Swaps in an antibody Fv modelled against the toxin RelE2

The target is the bacterial toxin RelE2: MPIVWLPAAVQDIIHIRTYISDNDPVSARNVAQRIDQSVSNLAKMPNMGRPGRLLGTRELVVSGTPYLAVYRVQNSRVEILRVLHGRQPFPDNDTI

The starting Fv, with VH and VL each numbered sequentially, is: VH: QVQLQQSGAELVRAGSSVKMSCKASGYTFTDSFMNWVKQRPGQGLEWIGYIFPIIGFTSYNEKFKGKTTLTVDRSSSTAYMQLRSLTSEDAAVYFCARGIVVGNYPPHGRLDSWGQGTTLTVSS VL: DIQMTQTTSSLSASLGDRVTISCRASQDVSSYLNWYQQKPDGTVKLLIYYASKLQSGVPSRFSGSGSGTDYSLTISNLEHEDIATYFCQQGKSYLVTFGGGTKLEIK

Computed backbone of the complex, before any changes:
């Protein structure tokens, strides 16, 4: 099942990488690798995340990081909506 | 100004592998997608796949999954495409192209800057 | 998969002419439709994105129109530098697909 990064998720990734790189470049590389690995697994196992807090979404904890991927399975693809820190306030459906 | 400078023409024996490069400048390499496109002589354009350089995530056209490997070197702002088990069907010009996020659909869908192309010739 | 069709494979016109190149998608692409120019030397440039928006640095004699499954590229006041092959491309699907191209020659 193809994986599609929506614009907000792309911006989340850029922000995460920039923030960590300013403080700990080694951890930034590790977090990037874990995001890639966790999200790539959704291609074969689209339902492995838990039912999300937002209607129609699922949440995948990025193993070994404080981040989670908010996604949905729609139109025969996995759409990555956001990548959020686990303590961030959740956006409503209109901000996706 | 955005520039994508591709490596030179390749002549490679059938059955072997080749790795070509695309060096990016004039923008933040990690903030955009890098796509690869194949053009056989006298034919149209065929999308191979993309890499999202900030995390190394790749997406492939199913036709090319067993044929191609996309990688990046972030420190040199360079994208790479490796083709393996070369046949005469792989002889083509290969382009790299920067993909920009457009709306709520795939962020690689607008190819706003293209490399000059790398010609691959496959010998028996 | 979304198939893109350019039924005219080659087209001949005179300097100063107005030329229209057609492109049809196998399903609705919701104006996520781009046009590219490939010069004879192989150089490729984006001309039009989102069906009708002009890419920066592209002359205003290029324009795009259409919606749904049917799209057009128009070149008004044809110039010698417009000798090229023109490709449409849909950006609706994750699987990017191109039209077969329309080669423009100036007689």
């Amino acid at each position: 099942m193809p994986i599609v990064w929506l614009p907000a998720a792309v911006q989340d990734i850029i922000h995460i990488r920039t923030y960590i790189s300013d403080n700990d470049p080694v951890s930034a590389r590790n977090v990037a690798q874990r995001i890639d690995q966790s999200v790539s697994n959704l291609a074969k196992m689209p339902n492995m995340g838990r039912p999300g807090r937002l209607l129609g979404t699922r949440e995948l904890v990025v193993s070994g990081t404080p981040y989670l991927a908010v996604y949905r399975v729609q139109n025969s693809r996995v759409e990555i909506l956001r990548v959020l820190h686990g303590r961030q306030p959740f956006p409503d459906n209109d901000t996706i | 100004q955005v520039q994508l400078q591709q490596s030179g023409a390749e002549l490679v024996r059938a059955g072997s592998s080749v790795k070509m490069s695309c060096k990016a400048s004039g923008y933040t390499f990690t903030d955009s997608f890098m796509n690869w496109v194949k053009q056989r002589p006298g034919q149209g354009l065929e999308w191979i796949g993309y890499i999202f350089p900030i995390i190394g995530f790749t997406s492939y056209n199913e036709k090319f999954k067993g044929k191609t490997t996309l990688t990046v070197d972030r420190s040199s702002s360079t994208a790479y495409m490796q083709l393996r088990s070369l046949t005469s069907e792989d002889a083509a010009v290969y382009f790299c192209a920067r993909g920009i996020v457009v709306g709520n659909y795939p962020p690689h869908g607008r190819l706003d800057s293209w490399g000059q192309g790398t010609t691959l010739t496959v010998s028996s | 998969d979304i198939q893109m069709t350019q039924t005219t494979s080659s087209l001949s016109a005179s300097l100063g002419d107005r030329v229209t190149i057609s492109c049809r998608a196998s399903q609705d692409v919701s104006s996520y439709l781009n046009w590219y120019q490939q010069k004879p030397d192989g150089t490729v440039k984006l001309l039009i994105y989102y069906a009708s928006k002009l890419q920066s640095g592209v002359p205003s004699r290029f324009s795009g129109s259409g919606s749904g499954t049917d799209y057009s590229l128009t070149i008004s006041n044809l110039e010698h530098e417009d000798i090229a092959t023109y490709f449409c491309q849909q950006g609706k699907s994750y699987l990017v697909t191109f039209g077969g191209g329309t080669k423009l020659e100036i007689k």

All structures and binding effects described here are predicted by computation, and none has been measured in the laboratory.

The first mutant has leucine in place of VH Phe33, in CDR-H1, and it is a far poorer predicted binder than the starting design. The phenylalanine ring lies against target Trp5 and Val10, whereas with leucine the model finds no reliable way to dock the Fv. Leucine is still hydrophobic, but it is smaller and lacks a flat face, so greasiness alone seems insufficient here.

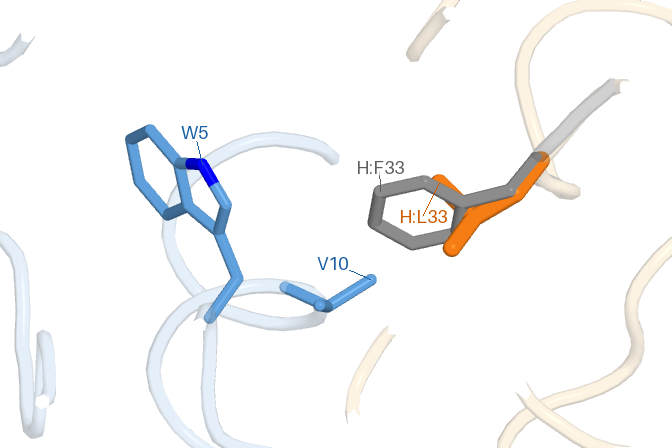
Leucine in place of VH Phe33, overlaid on the earlier pose by target Trp5 and Val10, with the old side chain gray, the new one orange and target residues blue. These views use one predicted model apiece and draw its polar contacts as dashes; the text counts only contacts that most of the models share.

Next come three swaps together: glutamine in place of VH Thr30 in CDR-H1, and leucine in place of VH Ile55 and serine in place of VH Phe57 in CDR-H2. This mutant ranks far better and becomes the running best. Thr30 makes no steady contact, while the longer glutamine reaches target Arg17. Ile55 touches target Trp5, Ala32 and Asp36; leucine keeps the first two and adds target Ile13 and Ile35, bridging a strand and helical surface. At position 57, the ring's packing on target Ile3, Trp5 and Ser40 gives way to a serine hydrogen bond with target Asp36. Elsewhere, VH Phe52 loses target Val10, and framework VH Arg74 comes near the like charge of target Arg29. The fuller hydrophobic fit at 55 is an attractive explanation, but this mutant cannot divide the credit among its swaps.

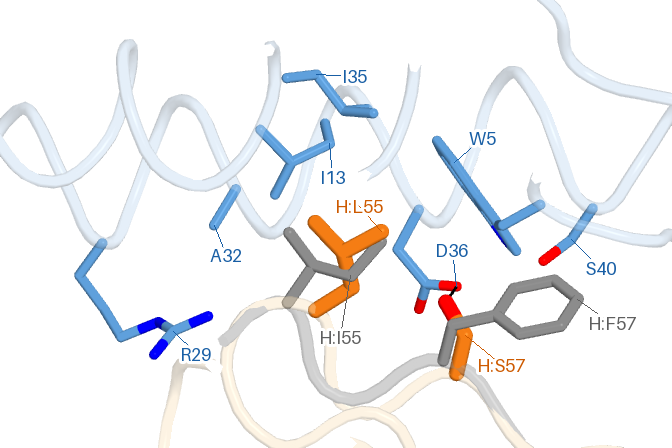
Leucine in place of VH Ile55 and serine in place of VH Phe57, with target Trp5, Ile13, Arg29, Ala32, Ile35, Asp36 and Ser40.

With alanine in place of VH Gly99, at the base of CDR-H3, the design ranks about the same as the running best. Neither residue holds a contact with the target. VH Pro107, further along the loop, picks up target Val10, but that brings no clear benefit, and the glycine stays.

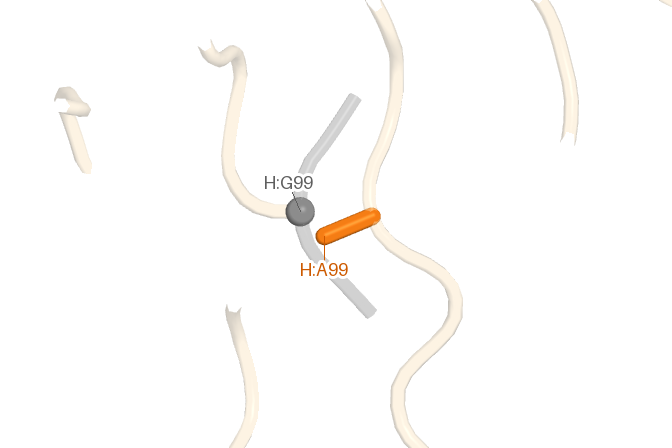
Alanine in place of VH Gly99, with no target residue near enough to draw.

Lysine in place of VH Val102, also in CDR-H3, gives a far poorer predicted binder. Neither valine nor lysine engages the target steadily. VH Phe52 regains target Val10 and VL Tyr94 loses target Pro2, shifts that hardly account for so large a drop. Perhaps a long, charged side chain disturbs a loop shape that the compact valine supports.

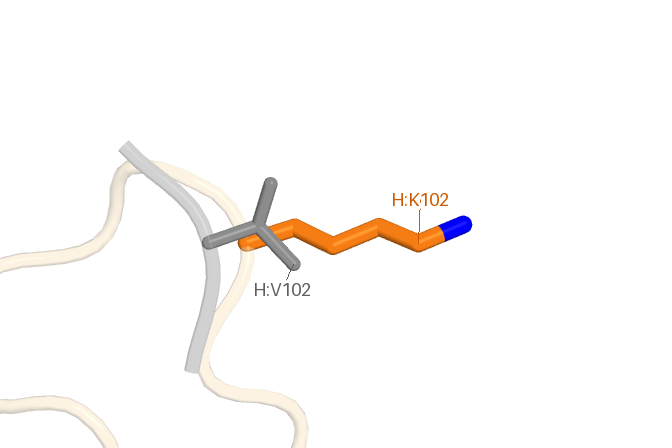
Lysine in place of VH Val102, with no target residue within drawing range.

Putting arginine in place of VH Pro106, in the same loop, makes the design rank worse. The proline only grazes target Val4, and the arginine finds no lasting partner. So little contact is lost that the cost may lie in the backbone, where proline's ring restricts motion and could help set up its neighbour, VH Pro107.

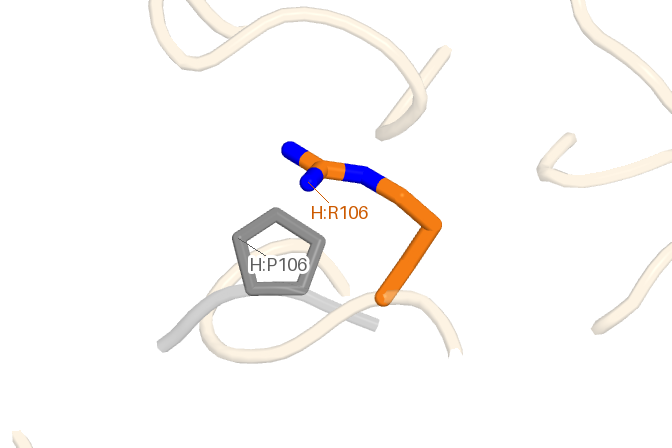
Arginine in place of VH Pro106, with the old binder overlaid on the new pose and no target residue near enough to draw.

The mutant with isoleucine in place of VH Phe52, in CDR-H2, ranks far worse. In the running best this ring rests on target Ile13, and without it no convincing pose emerges. As at VH position 33, an aliphatic side chain fails to stand in for phenylalanine, which suggests that the ring's reach and shape matter against this helix.

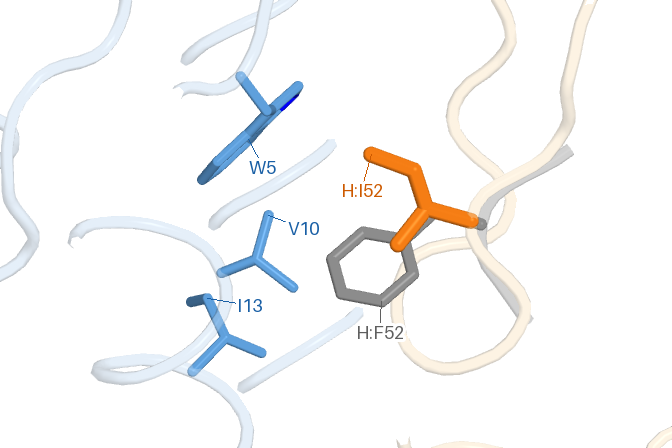
Isoleucine in place of VH Phe52, with target Trp5, Val10 and Ile13.

Phenylalanine in place of VH Arg110, late in CDR-H3, yields a better predicted binder, which takes over as the running best. Position 110 has no steady target contact before or after. Around it, VH Phe52 recovers target Val10 and VH Val101 gains target Gln11, while VH Ser57 loses its hydrogen bond to target Asp36 and VL Tyr94 lets go of target Pro2. The effect therefore looks indirect: trading a flexible cation for an aromatic ring may settle the loop more snugly against the target helix.

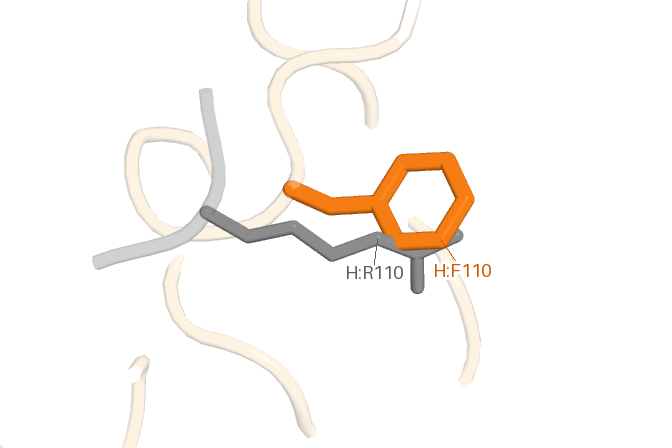
Phenylalanine in place of VH Arg110, with no target residue close enough to show.

The next mutant combines glutamine in place of VH Asp31, arginine in place of VH Phe33 and, in CDR-L3, phenylalanine in place of VL Tyr94. It ranks far worse. In the running best, Asp31 lies against target Ile14 and forms a salt bridge with target Arg17, Phe33 covers target Val10, and Tyr94 meets target Val4 and Arg77. The mutant docks differently. Gln31 sits on target Trp5 and hydrogen bonds to its backbone, Arg33 pairs with target Asp36 and hydrogen bonds to target Ser40, and Phe94 has no steady contact. These new polar bonds look appealing one by one, but they belong to a displaced pose and apparently do not repay what is lost. No single swap can be blamed.

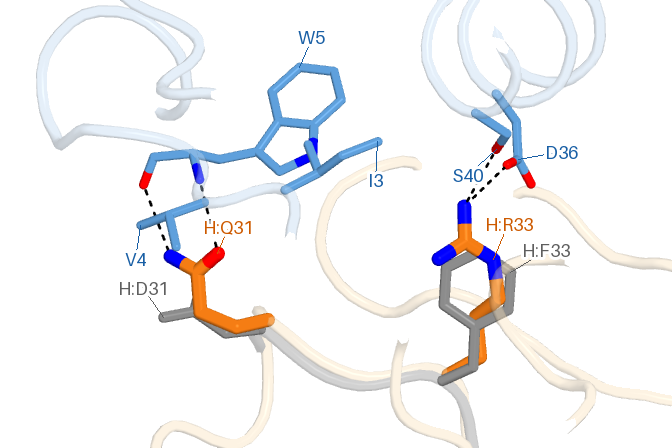
Glutamine in place of VH Asp31 and arginine in place of VH Phe33, with the old binder overlaid on the new pose and target Ile3, Val4, Trp5, Asp36 and Ser40.

Aspartate in place of VH Thr28, in CDR-H1, makes for a poorer predicted binder. Threonine just brushes target Arg17, whereas aspartate forms a salt bridge with it, so the contacts alone would suggest a gain. One possible reading is that Arg17 already has a partner in VH Asp31, and a second carboxylate nearby adds more repulsion and desolvation cost than attraction.

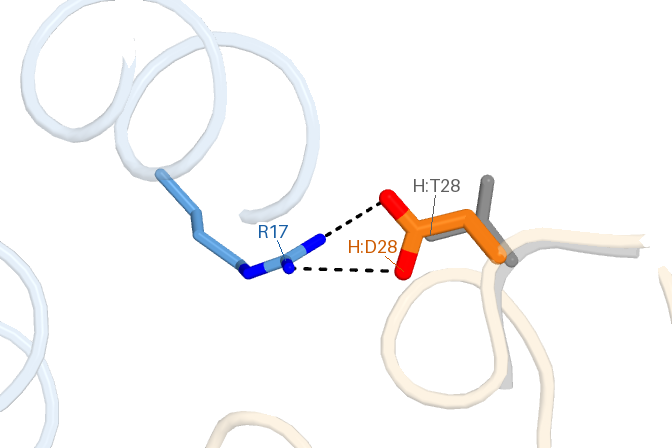
Aspartate in place of VH Thr28, beside target Arg17.

Alanine in place of VH Gly99 comes up again, now alongside VH Phe110. This time it ranks better and is carried forward into the running best. The alanine still makes no steady target contact, but VH Pro107 gains target Trp5 and Pro7. Alanine narrows the backbone's options relative to glycine and may help hold the loop against the target. Since the same swap is neutral with Arg110 present, its value seems to depend on the rest of the loop.

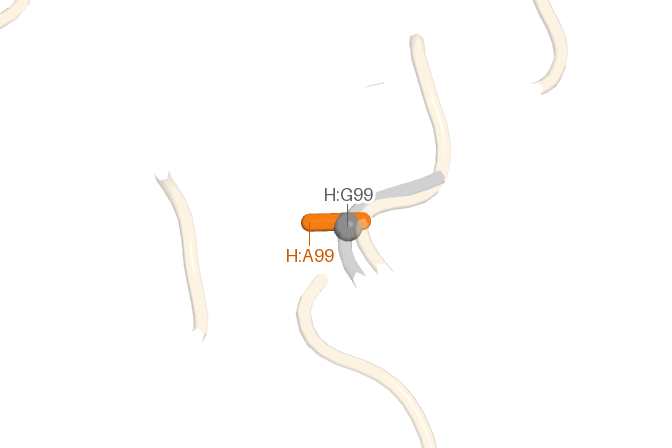
Alanine in place of VH Gly99, again with no target residue near enough to draw.

A mutant carrying asparagine in place of VH Leu55, histidine in place of VH Ser57 and arginine in place of VH Pro107 is a far poorer predicted binder. Leu55 nestles among target Trp5, Ile13, Ala32, Ile35 and Asp36, Ser57 only skims target Trp5 and Asp36, and Pro107 lies on target Trp5, Pro7 and Val10. After the swaps the model cannot place the Fv with confidence. Turning two well-packed nonpolar residues polar or charged is the likely trouble, though the individual effects are not separated.

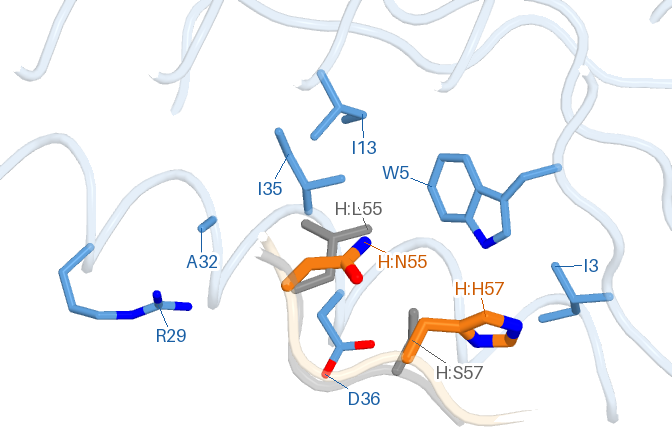
Asparagine in place of VH Leu55 and histidine in place of VH Ser57, overlaid on the earlier pose with target Ile3, Trp5, Ile13, Arg29, Ala32, Ile35 and Asp36.

Isoleucine in place of VH Leu55 restores the starting residue at that position, and the design ranks far worse. Isoleucine keeps target Trp5 and Ala32 but gives up target Ile13, Ile35 and Asp36. The two side chains are isomers, so the difference is one of shape: leucine branches one carbon further from the backbone, which probably carries its methyl groups deeper into this patch. This swap isolates position 55 and supports leucine as a contributor to the earlier triple mutant's gain.

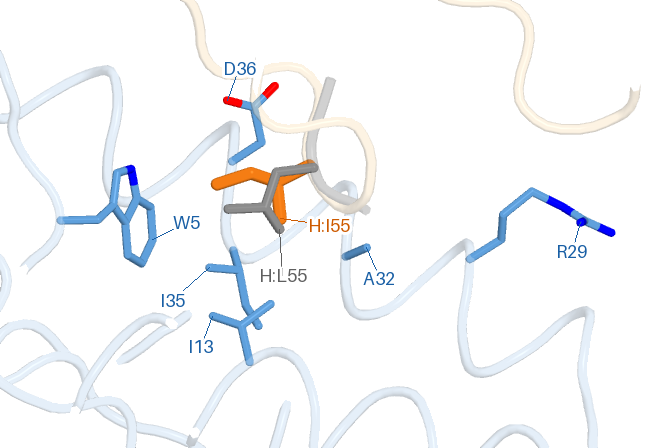
Isoleucine in place of VH Leu55, with target Trp5, Ile13, Arg29, Ala32, Ile35 and Asp36.

With tryptophan in place of VH Tyr50 in CDR-H2, methionine in place of VH Tyr105 in CDR-H3 and isoleucine in place of VL Tyr94, the result is a poorer predicted binder. Old and new residues alike make only glancing contact with target Ile3 and Trp5 from position 50, and with target Pro7 from position 105. Ile94 adds target Pro2 and Arg77 to the tyrosine's contact with target Val4. VH Phe33 also gains target Trp5, and VH Ser57 recovers its hydrogen bond to target Asp36. Against that, VH Phe52 loses target Val10 and VH Pro107 loses target Pro7. Packing on that helix may count for more than the additions, but the contacts give no clear verdict on any one swap.

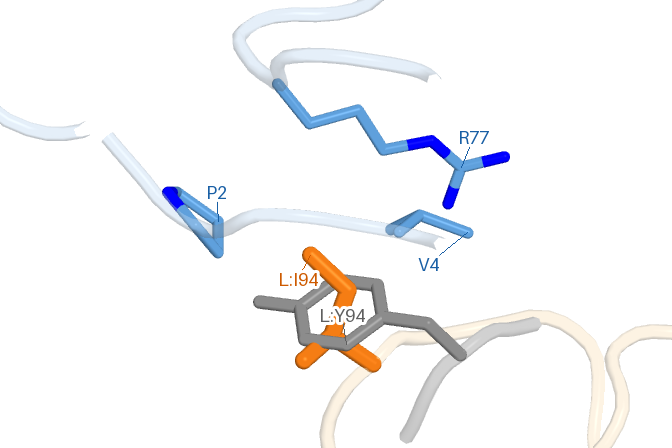
Isoleucine in place of VL Tyr94, with target Pro2, Val4 and Arg77.

Serine in place of VH Asp31, tyrosine in place of VH Phe52 and tryptophan in place of VL Tyr94 together rank far worse. The original residues contact target Ile14 and Arg17, target Val10 and Ile13, and target Val4, respectively, and the mutant has no dependable pose. Serine cannot form the salt bridge, tyrosine brings a hydroxyl to a nonpolar surface, and tryptophan adds bulk. Any of these could contribute.

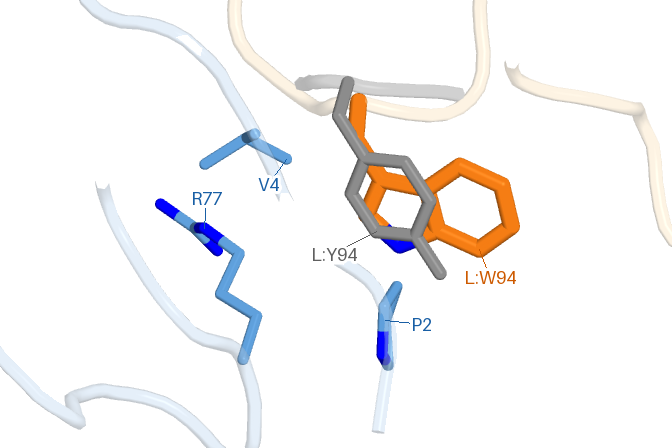
Tryptophan in place of VL Tyr94, overlaid on the earlier pose with target Pro2, Val4 and Arg77.

Another mutant has glycine in place of VH Asp31, tyrosine in place of VH Leu55 and alanine in place of VH Ser57, and it is a far poorer predicted binder. Here too the docking is uncertain. Glycine removes the side chain that pairs with target Arg17, and tyrosine may be too large for leucine's niche by target Ile13 and Ile35. Ser57 has only light contacts to lose, making it the least obvious suspect, though the swaps are tested only together.

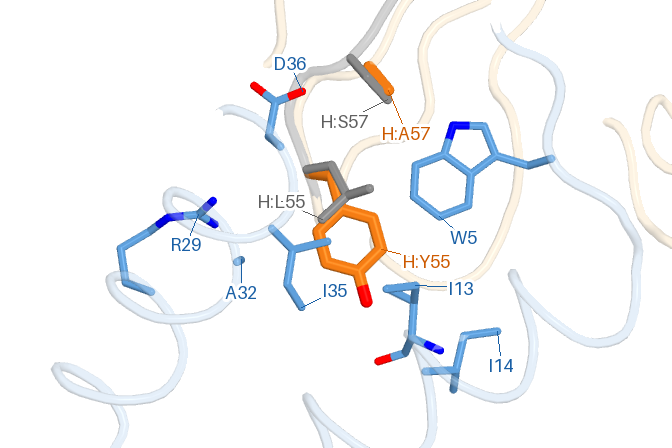
Tyrosine in place of VH Leu55 and alanine in place of VH Ser57, overlaid on the earlier pose with target Trp5, Ile13, Ile14, Arg29, Ala32, Ile35 and Asp36.

Methionine in place of VH Thr28 leaves the ranking essentially unchanged, and threonine is kept. The longer side chain turns a faint touch on target Arg17 into real packing, with no evident reward. Taken with the aspartate mutant, this suggests a peripheral position that tolerates a neutral side chain but gains little from more contact with the arginine.

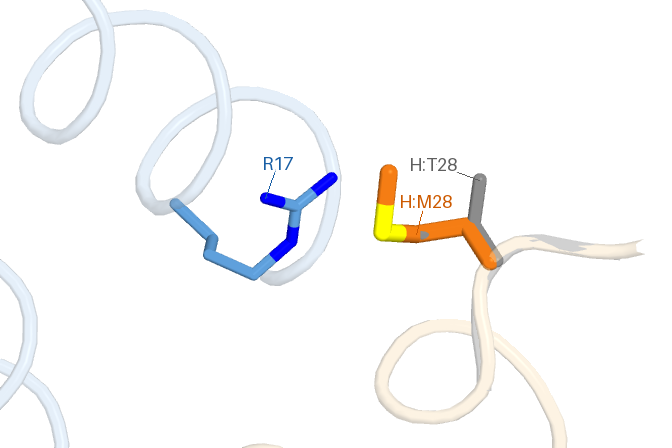
Methionine in place of VH Thr28, beside target Arg17.

With lysine in place of VH Phe33, the mutant ranks far worse. The ring's contact with target Val10 is replaced by no trustworthy pose at all. A flexible, charged side chain is a poor match for a nonpolar surface, and since leucine also fares badly here, the aromatic ring itself is probably what this position needs.

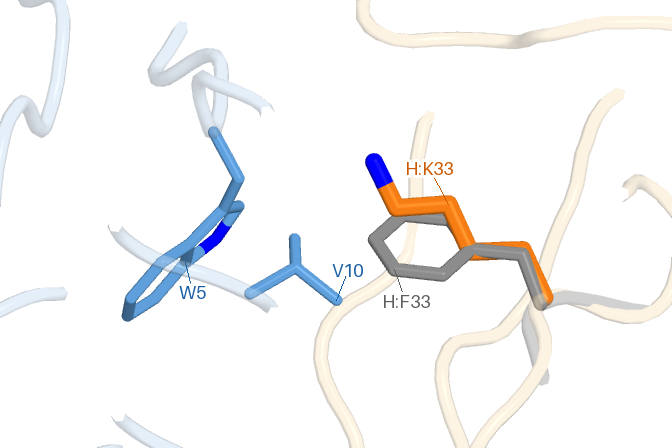
Lysine in place of VH Phe33, overlaid on the earlier pose with target Trp5 and Val10.

The best design overall carries VH Gln30, Leu55, Ser57, Ala99 and Phe110, with VL unchanged. It is a far better predicted binder than the start, and its interface is modelled with confidence. Its sequence is: VH: QVQLQQSGAELVRAGSSVKMSCKASGYTFQDSFMNWVKQRPGQGLEWIGYIFPILGSTSYNEKFKGKTTLTVDRSSSTAYMQLRSLTSEDAAVYFCARAIVVGNYPPHGFLDSWGQGTTLTVSS VL: DIQMTQTTSSLSASLGDRVTISCRASQDVSSYLNWYQQKPDGTVKLLIYYASKLQSGVPSRFSGSGSGTDYSLTISNLEHEDIATYFCQQGKSYLVTFGGGTKLEIK

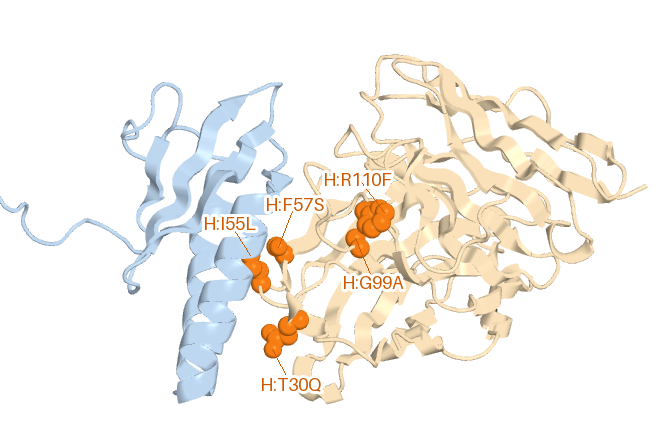
The whole final complex, with the target pale blue, the binder pale orange and side chains that differ from the start as orange spheres.

Against RelE2, the predictions favor closely fitted nonpolar side chains, mostly from VH, over the surface formed by target Trp5, Pro7, Val10, Ile13, Ile14, Ala32 and Ile35. They favor phenylalanine at VH 33 and 52 and specifically leucine at VH 55, with VH Ile54, Val101 and Pro107 completing the packing and VL Tyr94 resting on target Val4. At the rim, VH Asp31 and Gln30 meet target Arg17, although neither is tested alone. Within CDR-H3, the predictions favor Ala99 together with Phe110 and the retention of Val102 and Pro106, probably for loop shape, since these residues make little or no direct contact. They argue against aliphatic stand-ins for the two interface phenylalanines, isoleucine at VH 55, positive charge at VH 33, 102 or 106, and a second acid at VH 28. An extra contact, even a salt bridge, does not by itself improve predicted binding.